# Side-chain replacements in a nanobody against a CoA-binding domain

The target was a bacterial CoA-binding domain-containing protein, possibly a single domain of it.

Target sequence: MEDRIKKEILQKTKTIAIVGLSDRPERPSFRVAKYLQEKGYRIIPVNPRVEEVLGEKSFASLNDIPFSVDLVDVFRRSEEVPALLEEAAQKKIPWVWLQLGVTCPEESEQTARQNGVQIIKDCCIMVEHKRLIG

Starting nanobody (VHH): QVQLQESGGGLVQPGGSLRLSCAASGRTDSIISTSWFRQAPGKEREFVAVAFVFTDYTFYADSVQGRFTVSRDDAKNTVYLQMNSLKPEDTAVYYCAIREGMTNSGEYDYWGQGTQVTVSS

Folding the sequences together gives this model.
Amino acid sequence: MEDRIKKEILQKTKTIAIVGLSDRPERPSFRVAKYLQEKGYRIIPVNPRVEEVLGEKSFASLNDIPFSVDLVDVFRRSEEVPALLEEAAQKKIPWVWLQLGVTCPEESEQTARQNGVQIIKDCCIMVEHKRLIG
Amino acid sequence: QVQLQESGGGLVQPGGSLRLSCAASGRTDSIISTSWFRQAPGKEREFVAVAFVFTDYTFYADSVQGRFTVSRDDAKNTVYLQMNSLKPEDTAVYYCAIREGMTNSGEYDYWGQGTQVTVSS
Repeated sequence: MEDRIKKEILQKTKTIAIVGLSDRPERPSFRVAKYLQEKGYRIIPVNPRVEEVLGEKSFASLNDIPFSVDLVDVFRRSEEVPALLEEAAQKKIPWVWLQLGVTCPEESEQTARQNGVQIIKDCCIMVEHKRLIG
Repeated sequence: QVQLQESGGGLVQPGGSLRLSCAASGRTDSIISTSWFRQAPGKEREFVAVAFVFTDYTFYADSVQGRFTVSRDDAKNTVYLQMNSLKPEDTAVYYCAIREGMTNSGEYDYWGQGTQVTVSS
């Protein structure tokens, strides 16, 4: 994914659903979410095991979120990614960001693209935000 | 594919200091965090501190906040735990553990064998 495209998405995004967001401060997902919140994004936790993270109500799934989401940031096991991409397509969420170590089969990526879901992967949204936005 | 070796443990008087090292070898380019844990006899293993590769921020358990400092030497693939103002309740085997990805699993990918820290009263 070219830097110009990543920068444009980060500038246009307002609401980020963070799938697999932990409420434990020692976890990578918490540190990334806190950074994004501090930079002005509304973060929406998606984790059925927690009720609230960083002052935001957690939802059990993307489908449970009752408002628009611009981008999904994914900290979940790679086996769960194909189902998550289907959920994003149904919710008409245009961007899914797979965090470091989160992978997806090529055929699932192709299906998601056909359904209007673009994928960013192999990079950390926090690292790219620092590098491209500052 | 990653091996972790702790070192620097030993016997120290209350109020003393030690520096632990966690040296990583093997395929280290996928490490995203290194954490310190400790386990005293008869107790559950507990979190102590974490350093991340992708940010300068560190996080500490309440019981060690202000006394312990974690740091990284990326050139040596080594993470340090500086332990100051040691107390008898800090007596434990100290382990380092790493995460190789950003999945929100409760599990760590690799663990070291541990190093004993004993704070004598």

The target site comprised a loop and helix from Gly20 to Val32, loops around Phe75 and Leu100, and the region of Met126. Initially, the binder's CDR2 covered target Pro25 to Pro28, Arg31 and Met126, while CDR3 reached target Arg27, Phe75 and Leu100. Numbering is sequential along each chain and follows no antibody scheme. All structures and outcomes came from comparing predicted interfaces, and none was measured. Each mutant was compared with its parent, the best design up to that point.

## 1. p.Val50Asn + p.Arg99Asn

The mutant p.Val50Asn + p.Arg99Asn was a far poorer predicted binder. In the parent, binder Val50 lay against target Glu26, and binder Arg99 against target Pro28, near the like-charged Arg27. The mutant could not be placed reliably, so neither replacement could be singled out, and the starting design was kept.

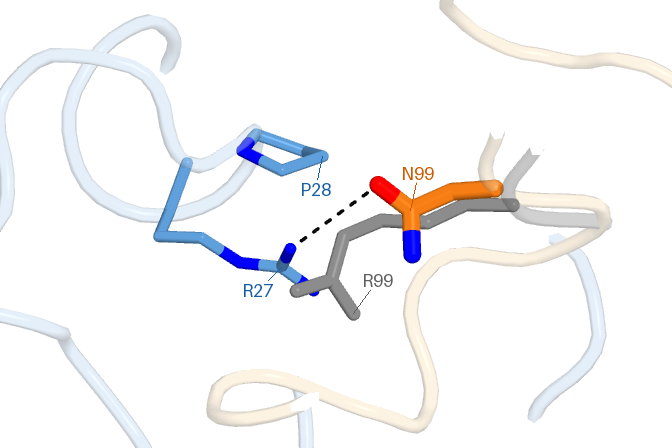
Binder p.Arg99Asn with target Arg27 and Pro28, showing the old side chain in gray, the new in orange and target residues in blue. The close-ups each come from a single predicted structure, whose polar contacts are dashed; the text follows the consensus of the predictions, so the two can differ.

## 2. p.Arg99Glu

With p.Arg99Glu in CDR3, the modelled interface improved. Glutamate formed a salt bridge with target Arg27 and preserved the packing against target Pro28, so repulsion had probably given way to attraction. Target Arg27 also gained a hydrogen bond with binder Tyr108 while losing one with binder Asn104. This mutant became the parent.

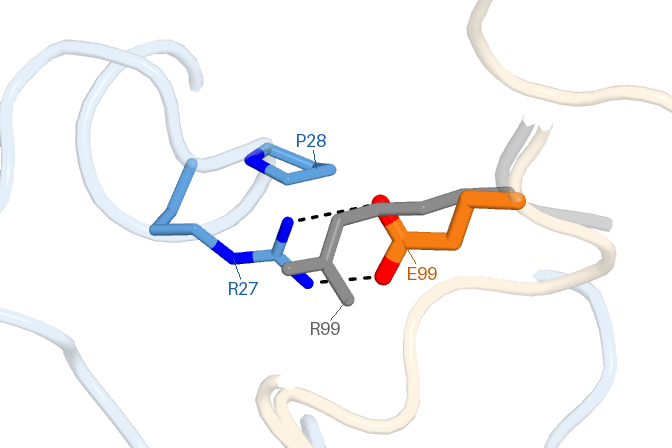
Binder p.Arg99Glu beside target Arg27 and Pro28.

## 3. p.Phe52Lys + p.Phe54Leu + p.Asn104Gln

The combination p.Phe52Lys + p.Phe54Leu + p.Asn104Gln was predicted to be severely damaging and was dropped. Both CDR2 rings had covered target Pro28, and binder Asn104 had hydrogen-bonded to the backbone of target Gly20. Lost aromatic packing was a plausible cause, but no dependable complex emerged to examine.

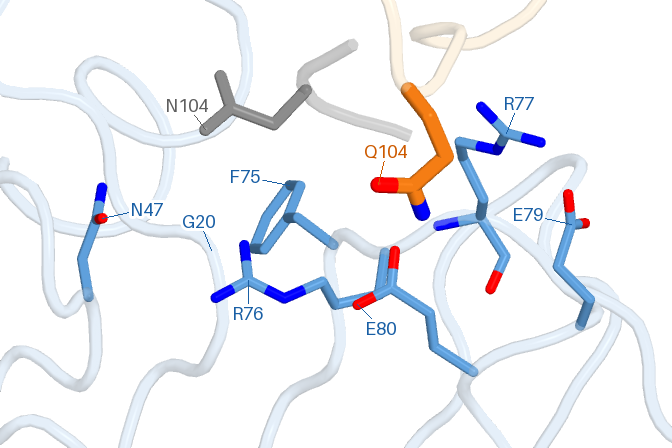
Binder p.Asn104Gln, superimposed on the parent's pose, near target Gly20, Phe75 and Arg76.

## 4. p.Glu99Ile + p.Met102Tyr + p.Tyr108Lys

Together, p.Glu99Ile + p.Met102Tyr + p.Tyr108Lys were expected to hurt greatly, and the parent stood. Binder Glu99 and Tyr108 had both engaged target Arg27, while binder Met102 had nestled among target Phe75, Gln99, Leu100 and Cys124. The mutant's position was uncertain, so unfavorable charge near the arginine and crowding by the rigid tyrosine remained conjectures.

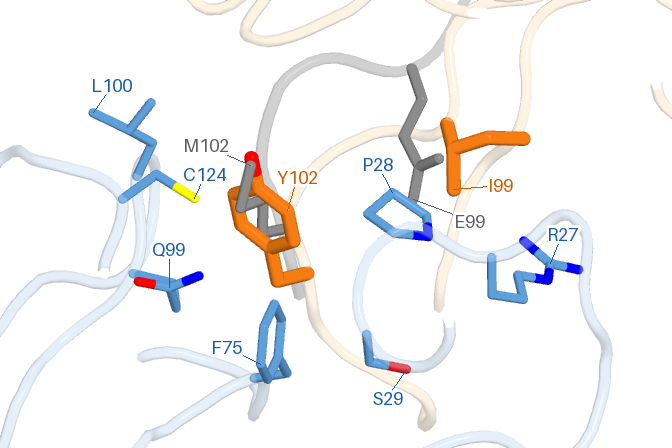
Binder p.Met102Tyr + p.Glu99Ile with target Arg27, Phe75, Leu100 and Cys124.

## 5. p.Thr103Ala + p.Asn104Asp + p.Ser105Thr

The CDR3 replacements p.Thr103Ala + p.Asn104Asp + p.Ser105Thr were predicted to strengthen binding and were carried forward. Binder Asn104 had bonded to target Gly20, whereas the aspartate formed a salt bridge with target Arg27 and hydrogen bonds with the side chain and backbone of target Ser29. Binder Ala103 gave up close packing against target Arg76 and Arg77, but binder Thr105 now met the latter. The carboxylate seemed the likeliest contributor, although this mutant did not isolate it.

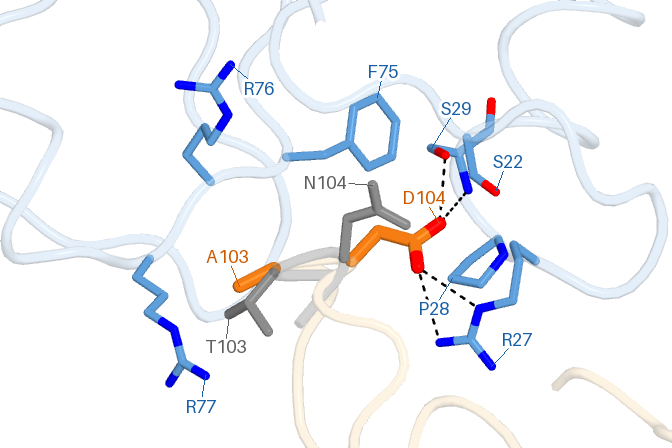
Binder p.Asn104Asp + p.Thr103Ala among target Arg27, Ser29, Phe75 and Arg76.

## 6. p.Asp104Gln

On its own, p.Asp104Gln made the modelled interface deteriorate sharply. The backbone hydrogen bond with target Phe75 survived, but the salt bridge to target Arg27 and the bonds to target Ser29 vanished. This suggested that a short, charged side chain suited the site much better than a longer, neutral amide. Aspartate was retained.

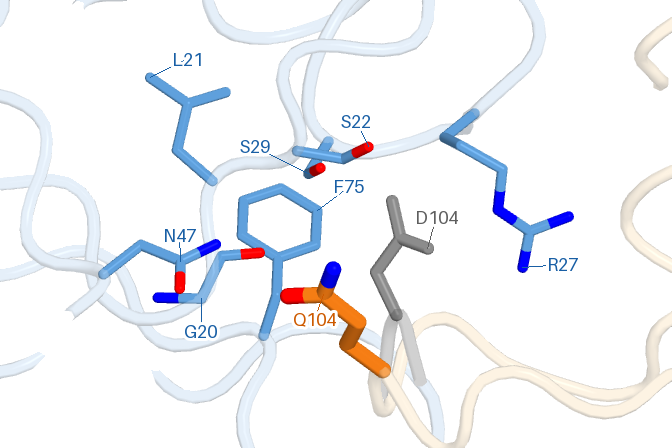
Binder p.Asp104Gln with target Arg27, Ser29 and Phe75.

## 7. p.Ile32Trp + p.Thr105Ala

The pair p.Ile32Trp + p.Thr105Ala was predicted to weaken binding markedly and was discarded. In CDR1, isoleucine had touched target Pro28, whereas tryptophan lay against target Leu100 and Cys124. Binder Phe54 lost target Pro28 and Val32, perhaps displaced by the bulky indole, and binder Ala105 only grazed target Arg77.

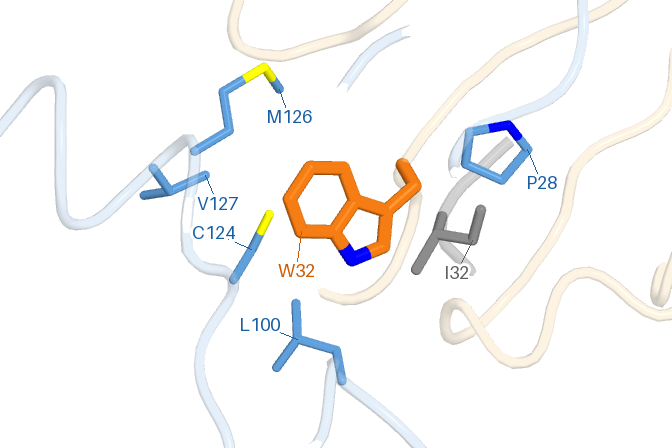
Binder p.Ile32Trp near target Pro28, Leu100 and Cys124.

## 8. p.Phe54Pro + p.Phe59Ala

Introducing p.Phe54Pro + p.Phe59Ala into CDR2 gave a much poorer predicted binder, which was not kept. Binder Phe54 had spanned target Pro28, Val32 and Met126, but proline merely brushed target Leu100 and Val127. Binder Ala59 lost the packing against target Pro25 and Glu26. The smaller side chains presumably buried too little surface, and proline may also have distorted the loop.

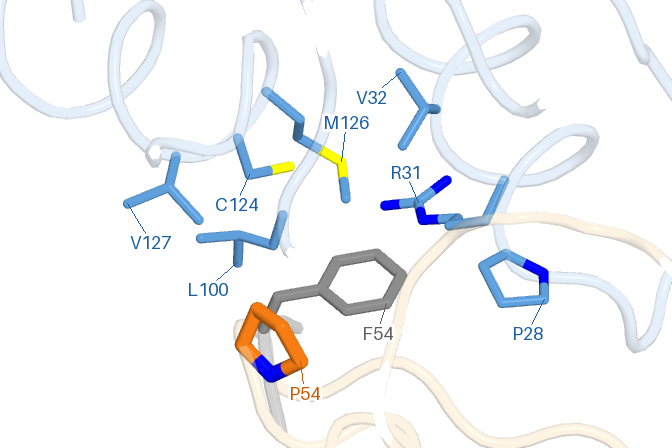
Binder p.Phe54Pro with target Pro28, Val32, Leu100, Met126 and Val127.

## 9. p.Phe54Glu + p.Ala103Leu

The mutant p.Phe54Glu + p.Ala103Leu was predicted to be highly damaging, leaving the parent unchanged. It put a charge where binder Phe54 had met a hydrophobic patch, and enlarged an alanine that had skimmed target Phe75 to Arg77. Burying a carboxylate is costly, but without a credible bound arrangement that explanation stayed tentative.

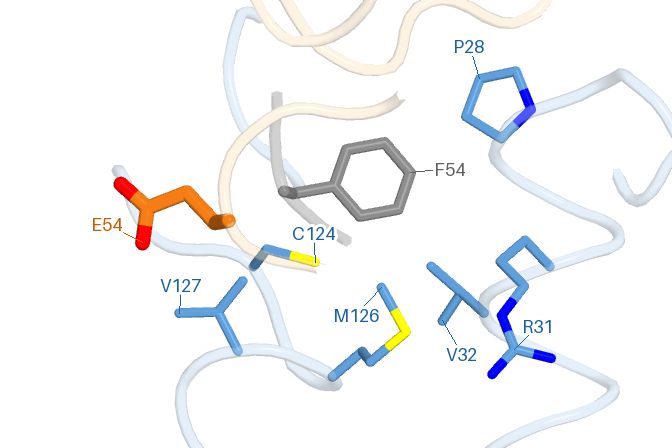
Binder p.Phe54Glu facing target Pro28, Val32 and Met126.

## 10. p.Phe52Tyr + p.Tyr57Met

The replacements p.Phe52Tyr + p.Tyr57Met were predicted to be tolerated without benefit and were not adopted. Binder Tyr52 added a hydrogen bond to the backbone of target Glu26. Binder Met57 lost the bond to target Pro25, kept target Arg31 and reached target Met126, which binder Phe54 no longer touched. Gains and losses apparently cancelled.

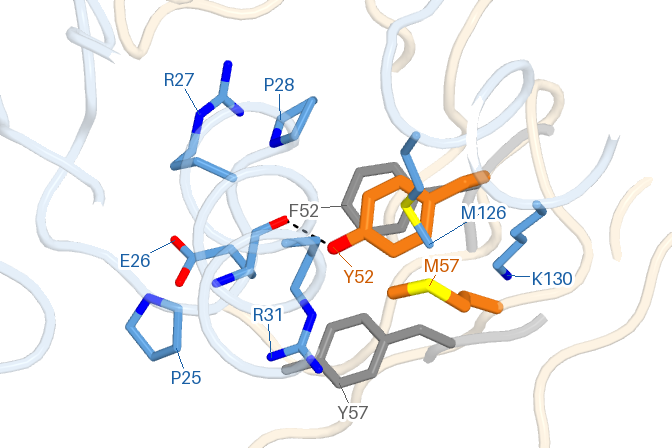
Binder p.Phe52Tyr + p.Tyr57Met with target Pro25, Glu26, Arg31 and Met126.

## 11. p.Glu99Asp + p.Ala103Met + p.Thr105Trp

In CDR3, p.Glu99Asp + p.Ala103Met + p.Thr105Trp were expected to hurt, so the parent remained. Binder Asp99 still paired with target Arg27, and binder Met103 gained packing against target Gly101 and Val102. However, binder Trp105 lost target Arg77 without finding another steady partner, and binder Tyr57 lost its bond to target Pro25. These losses may have outweighed the added packing.

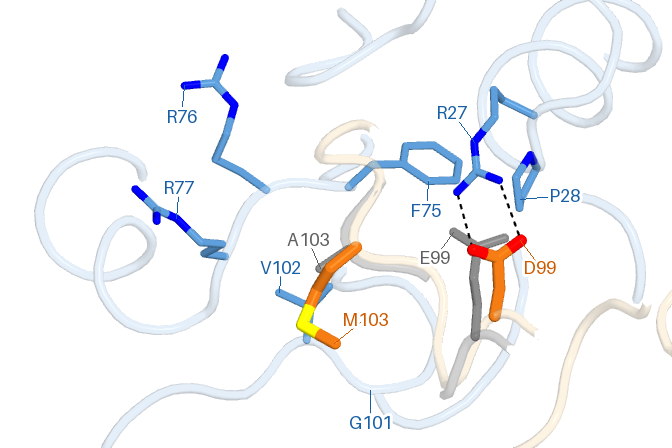
Binder p.Ala103Met + p.Glu99Asp with target Arg27, Gly101 and Val102.

## 12. p.Phe52Tyr

Alone, p.Phe52Tyr left predicted binding essentially unchanged. The tyrosine again bonded to the backbone of target Glu26 and stayed on target Pro28, exchanging target Arg27 for Arg31. The new bond may only have repaid the cost of stripping water from the hydroxyl. Phenylalanine was kept.

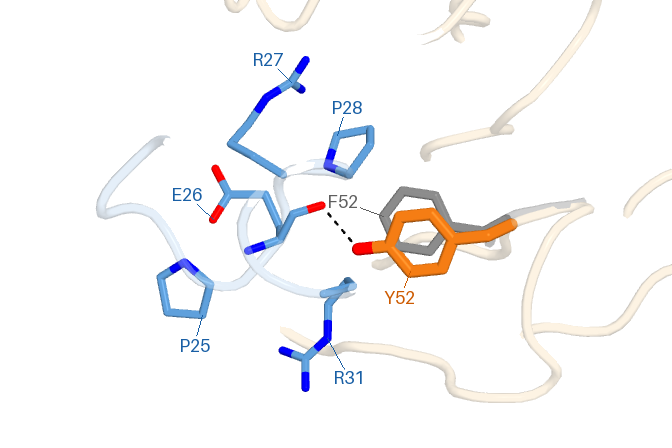
Binder p.Phe52Tyr beside target Glu26, Pro28 and Arg31.

## 13. p.Tyr57His + p.Gly101Pro

With p.Tyr57His + p.Gly101Pro, the modelled interface deteriorated greatly, and neither replacement was retained. The shorter histidine lost the bond to target Pro25 and scarcely reached target Arg31. Binder Pro101 rested against target Gly101, but binder Asp104 lost its backbone bond with target Phe75, possibly because proline constrained CDR3.

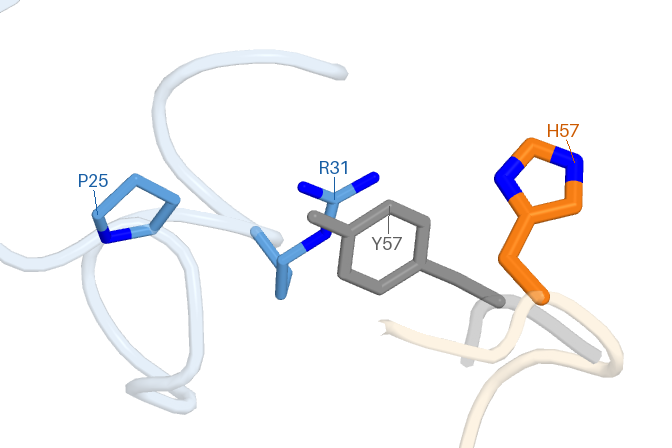
Binder p.Tyr57His with target Pro25 and Arg31.

## 14. p.Phe59Arg + p.Gly106Ser

The pair p.Phe59Arg + p.Gly106Ser was predicted to weaken binding substantially and was set aside. Binder Arg59 still lay against target Pro25 and Glu26 but formed no salt bridge, while binder Ser106 remained peripheral. Elsewhere, binder Phe52 lost target Arg27 and binder Tyr57 its bond to target Pro25. Contacts at the replaced positions did not explain so large a decline.

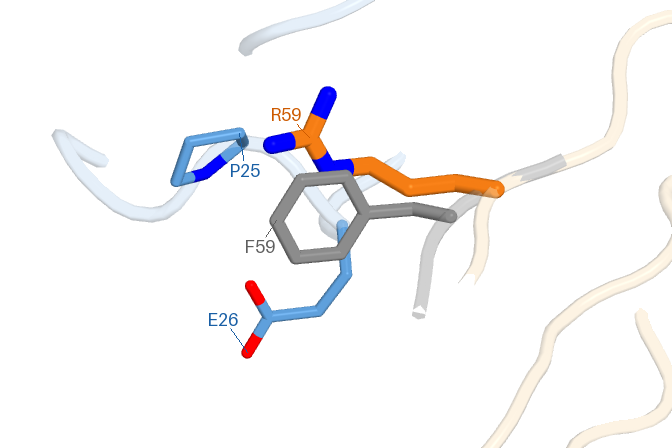
Binder p.Phe59Arg beside target Pro25 and Glu26.

## 15. p.Thr55Val + p.Gly101Ser

The mutant p.Thr55Val + p.Gly101Ser was a better predicted binder and replaced the parent. Valine kept threonine's contact with target Met126 while offering it a wholly nonpolar surface. Binder Ser101 hydrogen-bonded to the backbone of target Gly101, which the glycine had only grazed. Binder Phe54 also shifted from target Val32 to Cys124 and Val127. Either replacement, or both, could have supplied the gain.

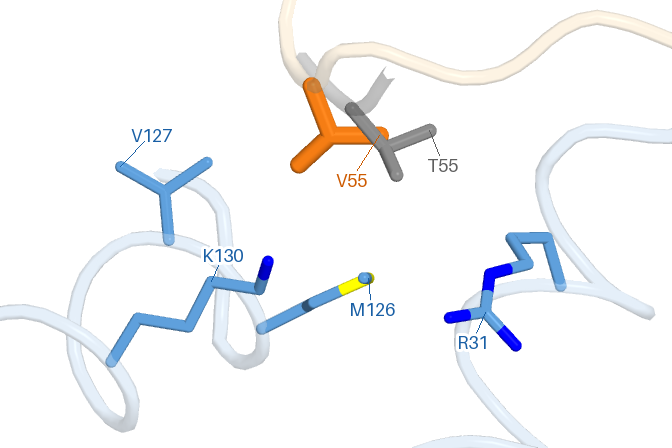
Binder p.Thr55Val with target Arg31, Met126, Val127 and Lys130.

## The final design and the target's preferences

Mutant 15 was the best overall and a far better predicted binder than the starting nanobody. It carried p.Thr55Val + p.Arg99Glu + p.Gly101Ser + p.Thr103Ala + p.Asn104Asp + p.Ser105Thr.

Final sequence: QVQLQESGGGLVQPGGSLRLSCAASGRTDSIISTSWFRQAPGKEREFVAVAFVFVDYTFYADSVQGRFTVSRDDAKNTVYLQMNSLKPEDTAVYYCAIEESMADTGEYDYWGQGTQVTVSS

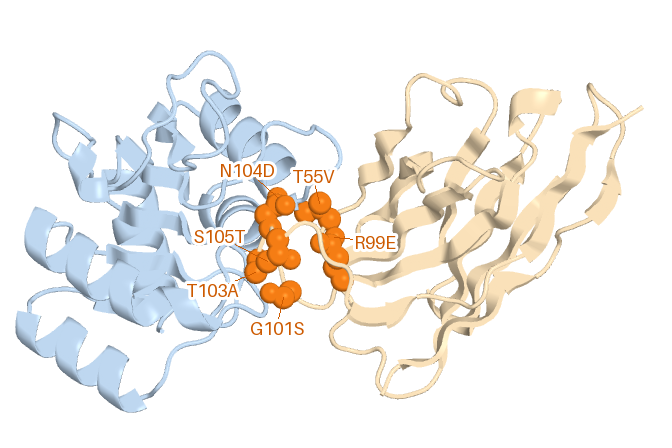
The final complex, with the target pale blue, the binder pale orange and side chains differing from the start as orange spheres.

The predictions most clearly favored acidic binder residues around target Arg27: glutamate at 99 and aspartate at 104, each supported by a single replacement. Binder position 52 accepted phenylalanine or tyrosine over target Pro28. Less directly, combined replacements favored aromatic rings at binder positions 54 and 59, methionine at 102 beside target Phe75 and Leu100, and compact binder residues in Val55, Ser101, Ala103 and Thr105.

The predictions argued against arginine at binder position 99 and glutamine at 104. With individual effects unresolved, they also disfavored binders that lost the rings at 52, 54 or 59, or that carried tryptophan at 32 or 105 or proline at 101.